# Editing a nanobody against an NTF2 domain-containing protein

The target is an NTF2 domain-containing protein from Sordariales.

Target sequence: MISSGSSHVVSAKSFVEWYYRQINENKPVASGYVNNNATYTKAGHPPADITINGRVVATPEEWDTMLKEQRAQHNTSSSSTLPIGRKPVRYDVDCFDVHVINADYRFAAPQRMIEQHAPTDGVRMMMALTVSGSVYFGASPRSTDDYVIKQHFNDVFILVPNWDVLEKPGARSGRKYLIASHKYRAY

Starting nanobody, numbered sequentially rather than by an antibody scheme: QVQLQESGGGLVQPGGSLRLSCAASGFTENISWMYWVRQAPEKGLEWVSTISLRNGATYYKDSVKGRFTVSRDNAKNTLYLQMNSLKPEDAAQYYCATFDMTTFGVTGYRGQGTQVTVSS

This is the structural model for those sequences.
Amino acid sequence: MISSGSSHVVSAKSFVEWYYRQINENKPVASGYVNNNATYTKAGHPPADITINGRVVATPEEWDTMLKEQRAQHNTSSSSTLPIGRKPVRYDVDCFDVHVINADYRFAAPQRMIEQHAPTDGVRMMMALTVSGSVYFGASPRSTDDYVIKQHFNDVFILVPNWDVLEKPGARSGRKYLIASHKYRAY
Amino acid sequence: QVQLQESGGGLVQPGGSLRLSCAASGFTENISWMYWVRQAPEKGLEWVSTISLRNGATYYKDSVKGRFTVSRDNAKNTLYLQMNSLKPEDAAQYYCATFDMTTFGVTGYRGQGTQVTVSS
Repeated sequence: MISSGSSHVVSAKSFVEWYYRQINENKPVASGYVNNNATYTKAGHPPADITINGRVVATPEEWDTMLKEQRAQHNTSSSSTLPIGRKPVRYDVDCFDVHVINADYRFAAPQRMIEQHAPTDGVRMMMALTVSGSVYFGASPRSTDDYVIKQHFNDVFILVPNWDVLEKPGARSGRKYLIASHKYRAY
Repeated sequence: QVQLQESGGGLVQPGGSLRLSCAASGFTENISWMYWVRQAPEKGLEWVSTISLRNGATYYKDSVKGRFTVSRDNAKNTLYLQMNSLKPEDAAQYYCATFDMTTFGVTGYRGQGTQVTVSS
């Protein structure tokens, strides 16, 4: 009876896995924001609206810098060094929720994408994504119970299609969805 | 609760002008952007223009650049869309919209719309 909207769930899961893997592997996430996509910037899309713990952050590169600083702050900041194999920071996702805000997203969309994909096809989606989890400082890679400090975090994203990736048959590289808005809180 | 009320639509000849208004209330600090979107028969909802509530920066769909101007009167909490050099393809129901985005989720708001008709 109900056709599954499972394409948005699959897309959200893939995004979540990529995003936090990048952070946990000390890799940048700035390429996942609309700011760094030429199709969106040439079409006049606003820069991503980013807020981290109530602070407005102007660029996703600034967020990458803040993540690097977070790692540096928690690496041997006490009088003793971290044991071998421990990470200064590890993000661990507990759950996520996603819903489609607009199934007929058209901003900067190639005309062919609009013609070839009905709104119900789940290709041209604007999505709201909420992620809840924990960030661990000084944690063992084998156990979430072996850490120095634990905080809870929430991430909320608005995701929009990456037309450059979605238009290419069989494309495995690049993110299918880009971040247009981002709020993060840890406590 | 956020409430949005559009007005100013009407019938105009090609090349004519209209100014749309969006009266807004109930905004929180979590609302950073306001949008004009439109819907024509047999078409989906189409983005037209955006204004940042933080710094006033404006953004436009390419086909309306130079013809449309979005602005805001902070004292009246009213969003405007000045539409000049109107074309038949601009005929649509126009809506103002926003998102209230918190660390717990996103809620979208849109008014009832106002009709713009362009006839030769």

All structures and binding outcomes here are computed predictions, not measurements.

## The CDR2 and CDR3 contacts

Step 1 applies p.Arg54His + p.Tyr59Trp + p.Met101Trp to the starting design, the first parent. In CDR2, Arg54 forms a salt bridge with target Asp49, hydrogen-bonds to Thr51 and touches Val56, while Tyr59 lies against target His45, Pro46 and Pro47. In CDR3, Met101 rests on target strand residues Val156 to Ile158 and Ser181 to Lys183.

The predicted verdict is strongly detrimental. No reliable binding pose emerges, so the cause is uncertain. Histidine may lack arginine's reach and charge, and either tryptophan could crowd its site.

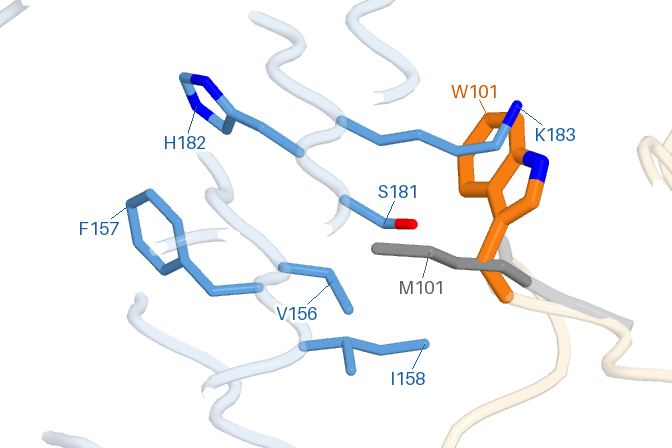
The p.Met101Trp edit is laid onto the parent's pose, with the old side chain gray, the new one orange, and target residues including Val156, Ile158 and Lys183 blue. Dashes in these pictures mark polar contacts in a single prediction; the discussion ignores those that don't recur across predictions.

Step 2 makes p.Phe99Met + p.Met101Leu + p.Gly105Trp, all in CDR3. Phe99 covers a hydrophobic patch of target Ile101, Met126 and Ile158, beside the site that binder Met101 fills. Gly105 only grazes target Thr130 and Val156.

Versus the parent, this variant is predicted to bind far worse. It cannot be placed with confidence. All the new side chains are hydrophobic, which suggests that shape matters here as well as oiliness.

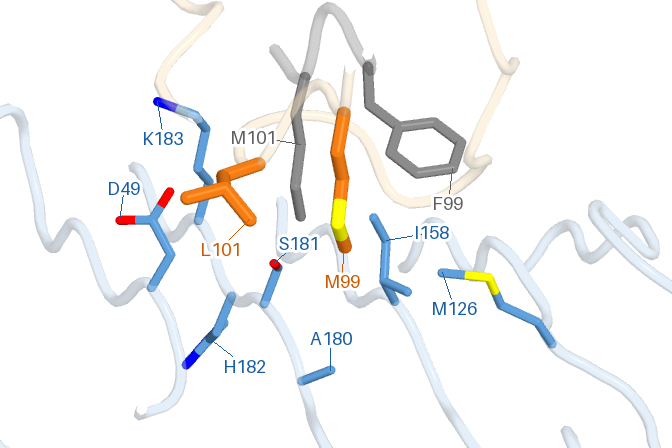
Edits p.Phe99Met + p.Met101Leu are overlaid on the parent's pose near target Met126, Ile158 and Ser181.

## CDR1 and the middle of CDR3

Step 3 introduces p.Trp33Arg + p.Phe104Ser. In CDR1, Trp33 lies against target Pro46 and Asp49 and hydrogen-bonds to the latter. In CDR3, Phe104 brushes target Thr130, Asn154, Val156 and Arg185.

Placed in the parent, the pair shifts predicted binding strongly in the favorable direction, and this variant becomes the parent. Arg33 hydrogen-bonds to the backbone of target Pro47 and rests against Asp49, while Ser104 just reaches target Thr130. Framework Trp47 gains contact with target Gly44, His45 and Pro46, although binder Met101 loses target Phe157 and His182. A positive side chain plausibly suits the acidic Asp49, but removing a poorly buried phenylalanine may also help.

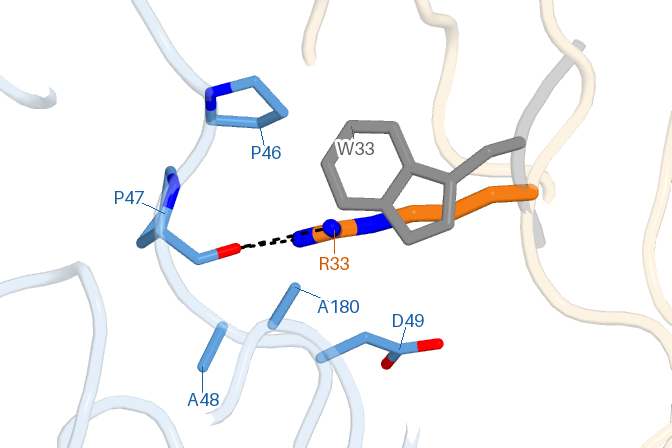
The p.Trp33Arg edit is shown with target Pro46, Pro47 and Asp49.

Step 4 combines p.Thr103Asp + p.Ser104Thr + p.Gly105Ser. Thr103 sits against target Asn154 and Arg185. Binder Ser104 and Gly105 both skim target Thr130, and the glycine also skims Val156.

If these edits are applied, binding is expected to fall sharply. No dependable pose is found. The loop may need the flexibility or small size of glycine at 105, although that edit is not tested alone.

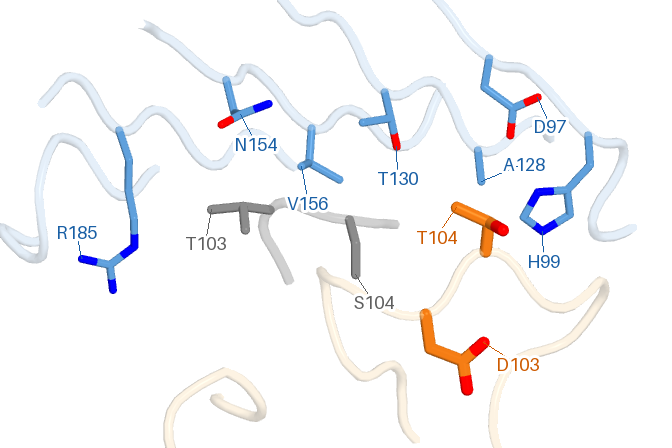
Edits p.Thr103Asp + p.Ser104Thr are overlaid on the parent's pose near target Thr130, Asn154 and Arg185.

## Around target Pro46, Pro47 and Asp49

Step 5 makes p.Arg54Gly + p.Tyr59Phe. Arg54 engages target Asp49, Thr51 and Val56, and Tyr59 covers target Pro46 and Pro47.

The prediction for this variant is an impaired binder. Gly54 makes no lasting contact, whereas Phe59 still covers both prolines. Binder Met101 regains target Phe157, but its backbone and binder Asn30 lose their hydrogen bonds to target Lys183. Losing arginine's polar contacts is the likeliest cost.

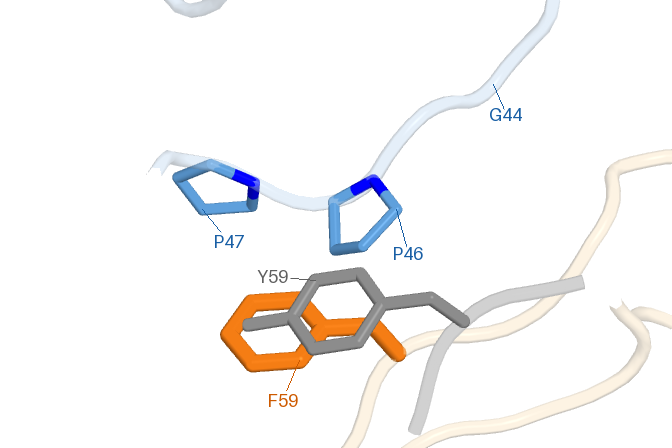
The p.Tyr59Phe edit is shown with target Gly44, Pro46 and Pro47.

Step 6 introduces p.Arg33Met + p.Thr50Lys + p.Tyr59Leu. These positions face the same target loop: Arg33 bonds to its Pro47 backbone, CDR2 Thr50 lightly touches its Pro46, and Tyr59 lies on both prolines.

If you make these edits, predicted binding drops steeply. The variant has no trustworthy pose. Methionine cannot donate arginine's hydrogen bond, leucine offers the prolines no aromatic face, and lysine may be too long for its site. Any of these could contribute.

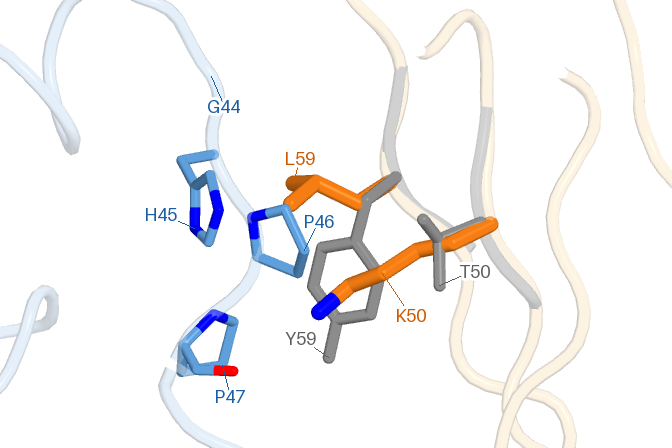
Edits p.Thr50Lys + p.Tyr59Leu are overlaid on the parent's pose beside target Gly44 to Pro47.

## CDR1 and CDR3 on the target's strands

Step 7 pairs p.Ser32Asn + p.Met101Tyr. In CDR1, Ser32 hydrogen-bonds to target Asp49. Met101 contacts target Val156, Ile158, Ser181 and Lys183, with a backbone hydrogen bond to the lysine.

The computed verdict is detrimental. Asn32 bonds to target Thr51 instead. Tyr101 keeps the packing and bonds to target Ser181, but the backbone bond disappears. Binder Arg54 loses its salt bridge and hydrogen bond, and binder Asn30 its bond to target Lys183. The larger side chains seem to disturb a polar network worth more than the new contacts.

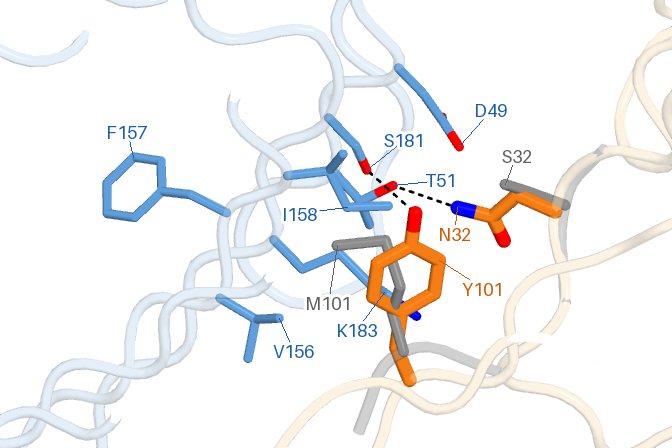
Edits p.Ser32Asn + p.Met101Tyr are shown with target Asp49, Thr51, Ser181 and Lys183.

Step 8 makes p.Tyr35Phe + p.Phe99Leu + p.Gly105Tyr. CDR1 Tyr35 grazes target Ser181, Phe99 covers target Ile101, Met126 and Ile158, and Gly105 skims target Thr130 and Val156.

Compared with the parent, the variant is predicted to bind much worse. The pose shifts, neither Phe35 nor Leu99 holds a steady contact, and Tyr105 still only skims the surface. Binder Trp47 also loses target Gly44 and His45. Leucine may be too small for the patch that phenylalanine spans, though the other edits could also displace the binder.

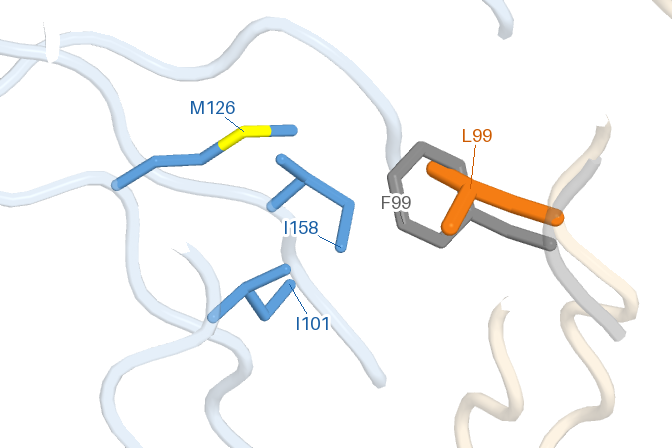
The p.Phe99Leu edit is shown with target Ile101, Met126 and Ile158.

Step 9 applies p.Ser32Gly + p.Arg33Ile. The parent's serine hydrogen-bonds to target Asp49, and its arginine to the backbone of target Pro47.

In the parent, these edits cause a large unfavorable shift in modelled binding. No pose is convincing. Neither replacement has a side chain that can donate a hydrogen bond, which probably loosens CDR1's hold.

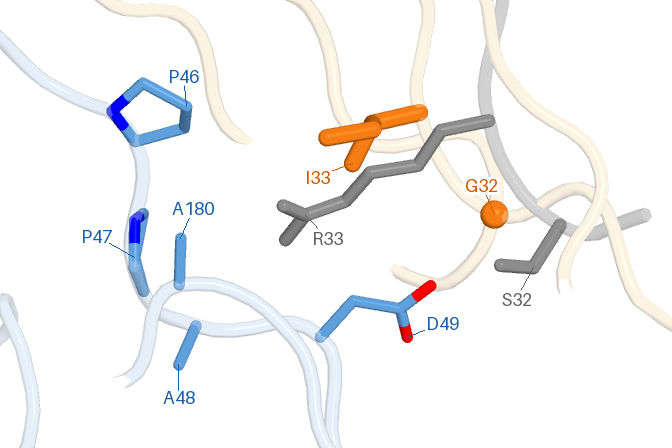
Edits p.Ser32Gly + p.Arg33Ile are shown with target Pro46, Pro47 and Asp49.

Step 10 introduces p.Ser32Pro + p.Thr103Gly. Ser32 bonds to target Asp49, and Thr103 leans on target Asn154 and Arg185.

With these edits applied, binding is predicted to go down. Pro32 touches target Asp49 without a hydrogen bond. Gly103 trades threonine's packing for a backbone hydrogen bond to target Asn154. Binder Arg33 gains target Pro46, while binder Trp47 loses target His45. The gains apparently fail to repay the losses.

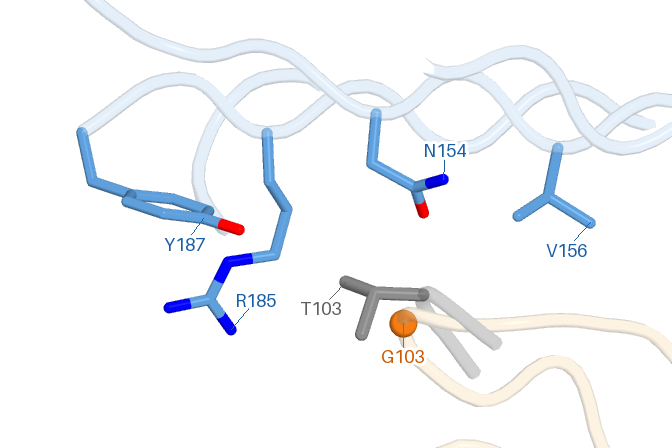
The p.Thr103Gly edit is shown with target Asn154, Val156 and Arg185.

Step 11 combines p.Ser32Thr + p.Arg54Ile + p.Tyr59Phe. Ser32 and Arg54 converge on target Asp49, while Tyr59 covers the target's loop prolines.

This variant is modelled as an impaired binder. Thr32 preserves the hydrogen bond and Phe59 the proline contacts, but Ile54 retains only target Val56. The hydrogen bonds to target Lys183 vanish, as in step 5. Both steps point to the lost salt bridge, yet both also remove the Tyr59 hydroxyl, so the two effects cannot be separated.

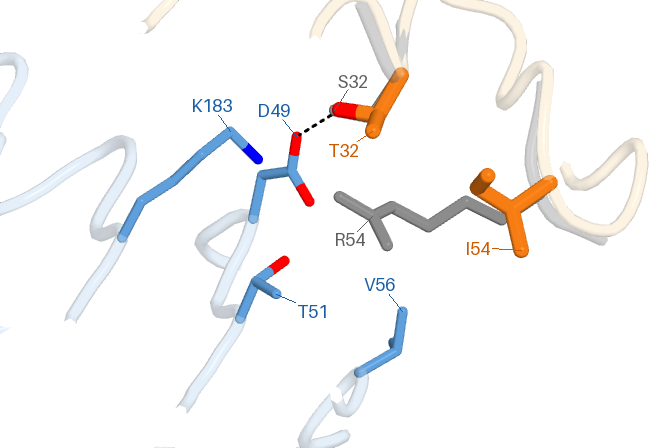
Edits p.Ser32Thr + p.Arg54Ile are shown with target Asp49, Thr51 and Val56.

## The surface around target Ala128 and Ile158

Step 12 makes p.Tyr59Phe + p.Val106Tyr. Tyr59 lies on target Pro46 and Pro47, and CDR3 Val106 fits against target Ala128 and Ile158.

Make these edits, and expected binding goes far down. The complex cannot be modelled confidently. Phe59 kept its contacts in steps 5 and 11, so suspicion falls on Tyr106, which may be too bulky for valine's place.

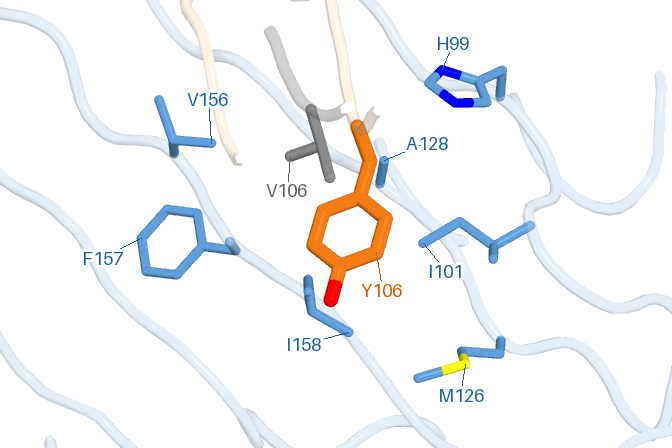
The p.Val106Tyr edit is overlaid on the parent's pose near target Ile101, Ala128 and Ile158.

Step 13 pairs p.Met101Leu + p.Val106Leu. Both parent residues touch target Ile158, with the methionine extending to target Val156, Ser181 and Lys183 and the valine to target Ala128.

The modelled verdict is severely detrimental. There is no reliable pose to inspect. These edits look conservative, but leucine branches where methionine is slender and reaches farther than valine, so a close fit could be spoiled at either site.

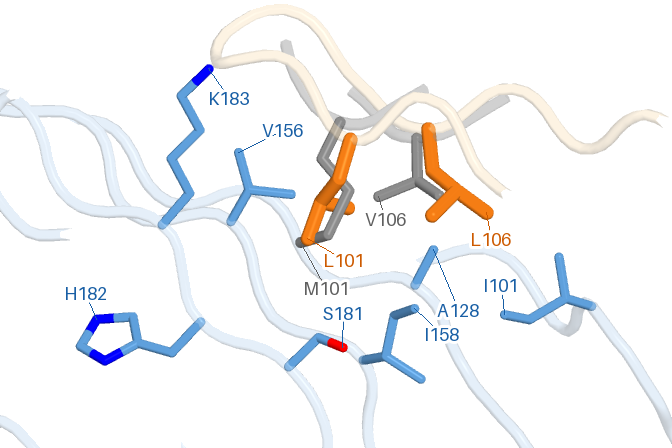
Edits p.Met101Leu + p.Val106Leu are shown with target Ala128, Val156 and Ile158.

## Target Asp49, Thr130 and their neighbors

Step 14 applies p.Ser32His + p.Arg33Leu + p.Gly105Leu. Ser32 and Arg33 hydrogen-bond to target Asp49 and Pro47 respectively, and Gly105 brushes target Thr130 and Val156.

Versus the parent, the variant is expected to bind far worse. His32 rests on target Asp49 without bonding, Leu33 hardly reaches it, and Leu105 adds no firm contact. Binder Trp47 loses target His45 and Pro46, although binder Met101 regains target Phe157 and His182. As in step 9, losing CDR1's hydrogen bonds is a plausible cause.

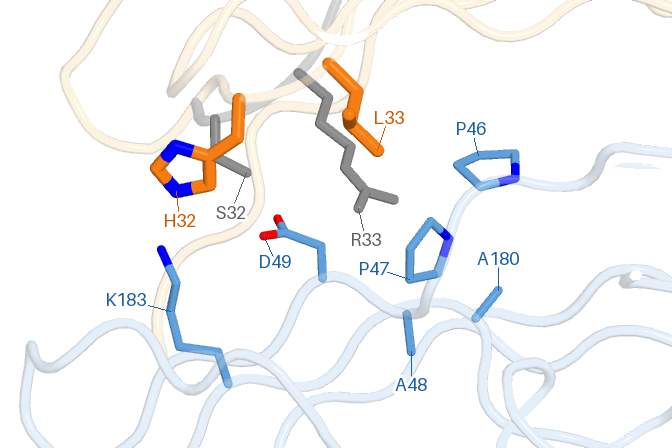
Edits p.Ser32His + p.Arg33Leu are shown with target Pro46, Pro47 and Asp49.

Step 15 introduces p.Thr103Asp + p.Ser104Val + p.Gly108Tyr in CDR3. Thr103 contacts target Asn154 and Arg185, Ser104 grazes target Thr130, and Gly108 has no persistent partner.

Placed in the parent, these edits shift predicted binding favorably, and the variant becomes the parent. Asp103 lies against target Arg185, the Val104 backbone hydrogen-bonds to target Thr130, and Tyr108 reaches target Ile101. Wider coverage of the hydrophobic patch, the new bond and complementary charge may each help, though no salt bridge is modelled at 103. Asp103 also appears in step 4, a reminder that a group's outcome does not establish the effect of each member.

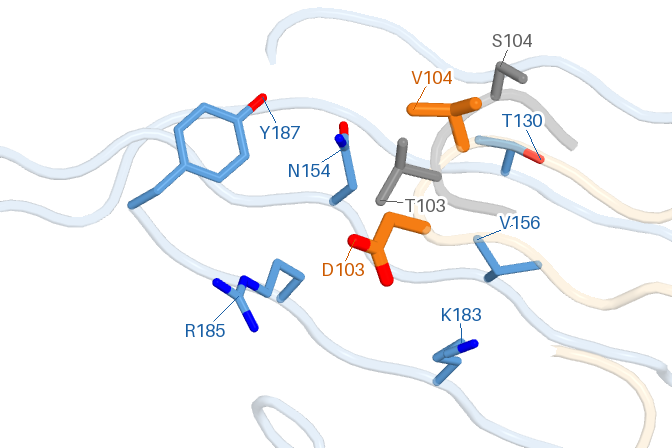
Edits p.Thr103Asp + p.Ser104Val are shown with target Thr130, Asn154 and Arg185.

Step 16 makes p.Arg54Ser + p.Thr102Asp. Arg54 still engages target Asp49, Thr51 and Val56, while CDR3 Thr102 lightly touches target Val156 and Lys183.

If this pair is applied, predicted binding falls sharply. Ser54 only grazes target Val56, Asp102 forms no salt bridge with target Lys183, and binder Asp103 loses target Arg185. Losing arginine's interactions probably hurts, and the adjacent aspartates may repel each other.

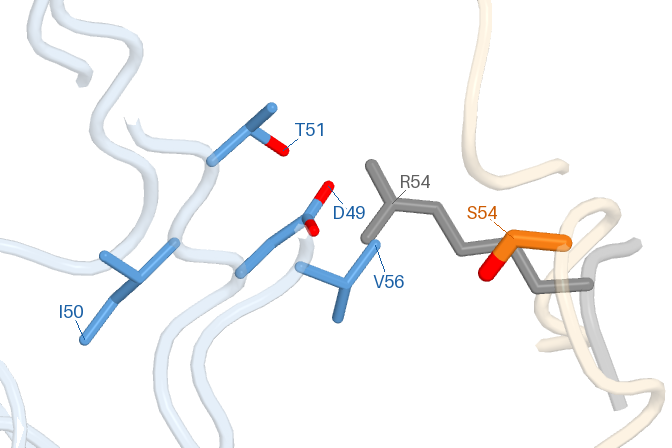
The p.Arg54Ser edit is shown with target Asp49, Thr51 and Val56.

## The whole interface

The best design is the step 15 variant, which carries p.Trp33Arg + p.Thr103Asp + p.Phe104Val + p.Gly108Tyr relative to the start. It is predicted to bind far better than the starting nanobody, through a confidently modelled interface.

Final sequence: QVQLQESGGGLVQPGGSLRLSCAASGFTENISRMYWVRQAPEKGLEWVSTISLRNGATYYKDSVKGRFTVSRDNAKNTLYLQMNSLKPEDAAQYYCATFDMTDVGVTYYRGQGTQVTVSS

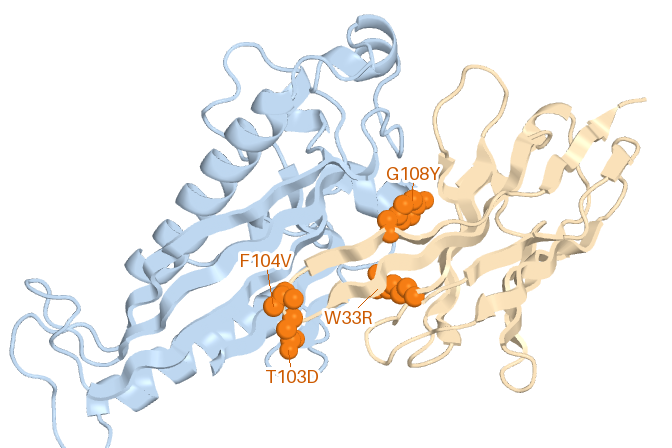
The final complex shows the target in pale blue and the binder in pale orange, with side chains that differ from the start as orange spheres.

Around target Pro47, Asp49 and Thr51, the predictions favor hydrogen-bond donors and positive charge: a small hydroxyl side chain at binder position 32 and arginines at 33 and 54. Aromatic binder residues Trp47 and Tyr59 cover the neighboring proline loop, while binder Asn30 and the Met101 backbone hold target Lys183.

On the hydrophobic strands around target Ile101 and Ile158, they favor closely fitted CDR3 side chains: aromatic Phe99, slender Met101 and compact Val106. Binder Asp103, Val104 and Tyr108 are favored as a group.

The predictions argue against replacing binder Arg54, putting an aliphatic residue at 33, reshaping 99, 101 or 106, or enlarging Gly105. Because every step changes several residues, each of these preferences is inferred from combinations.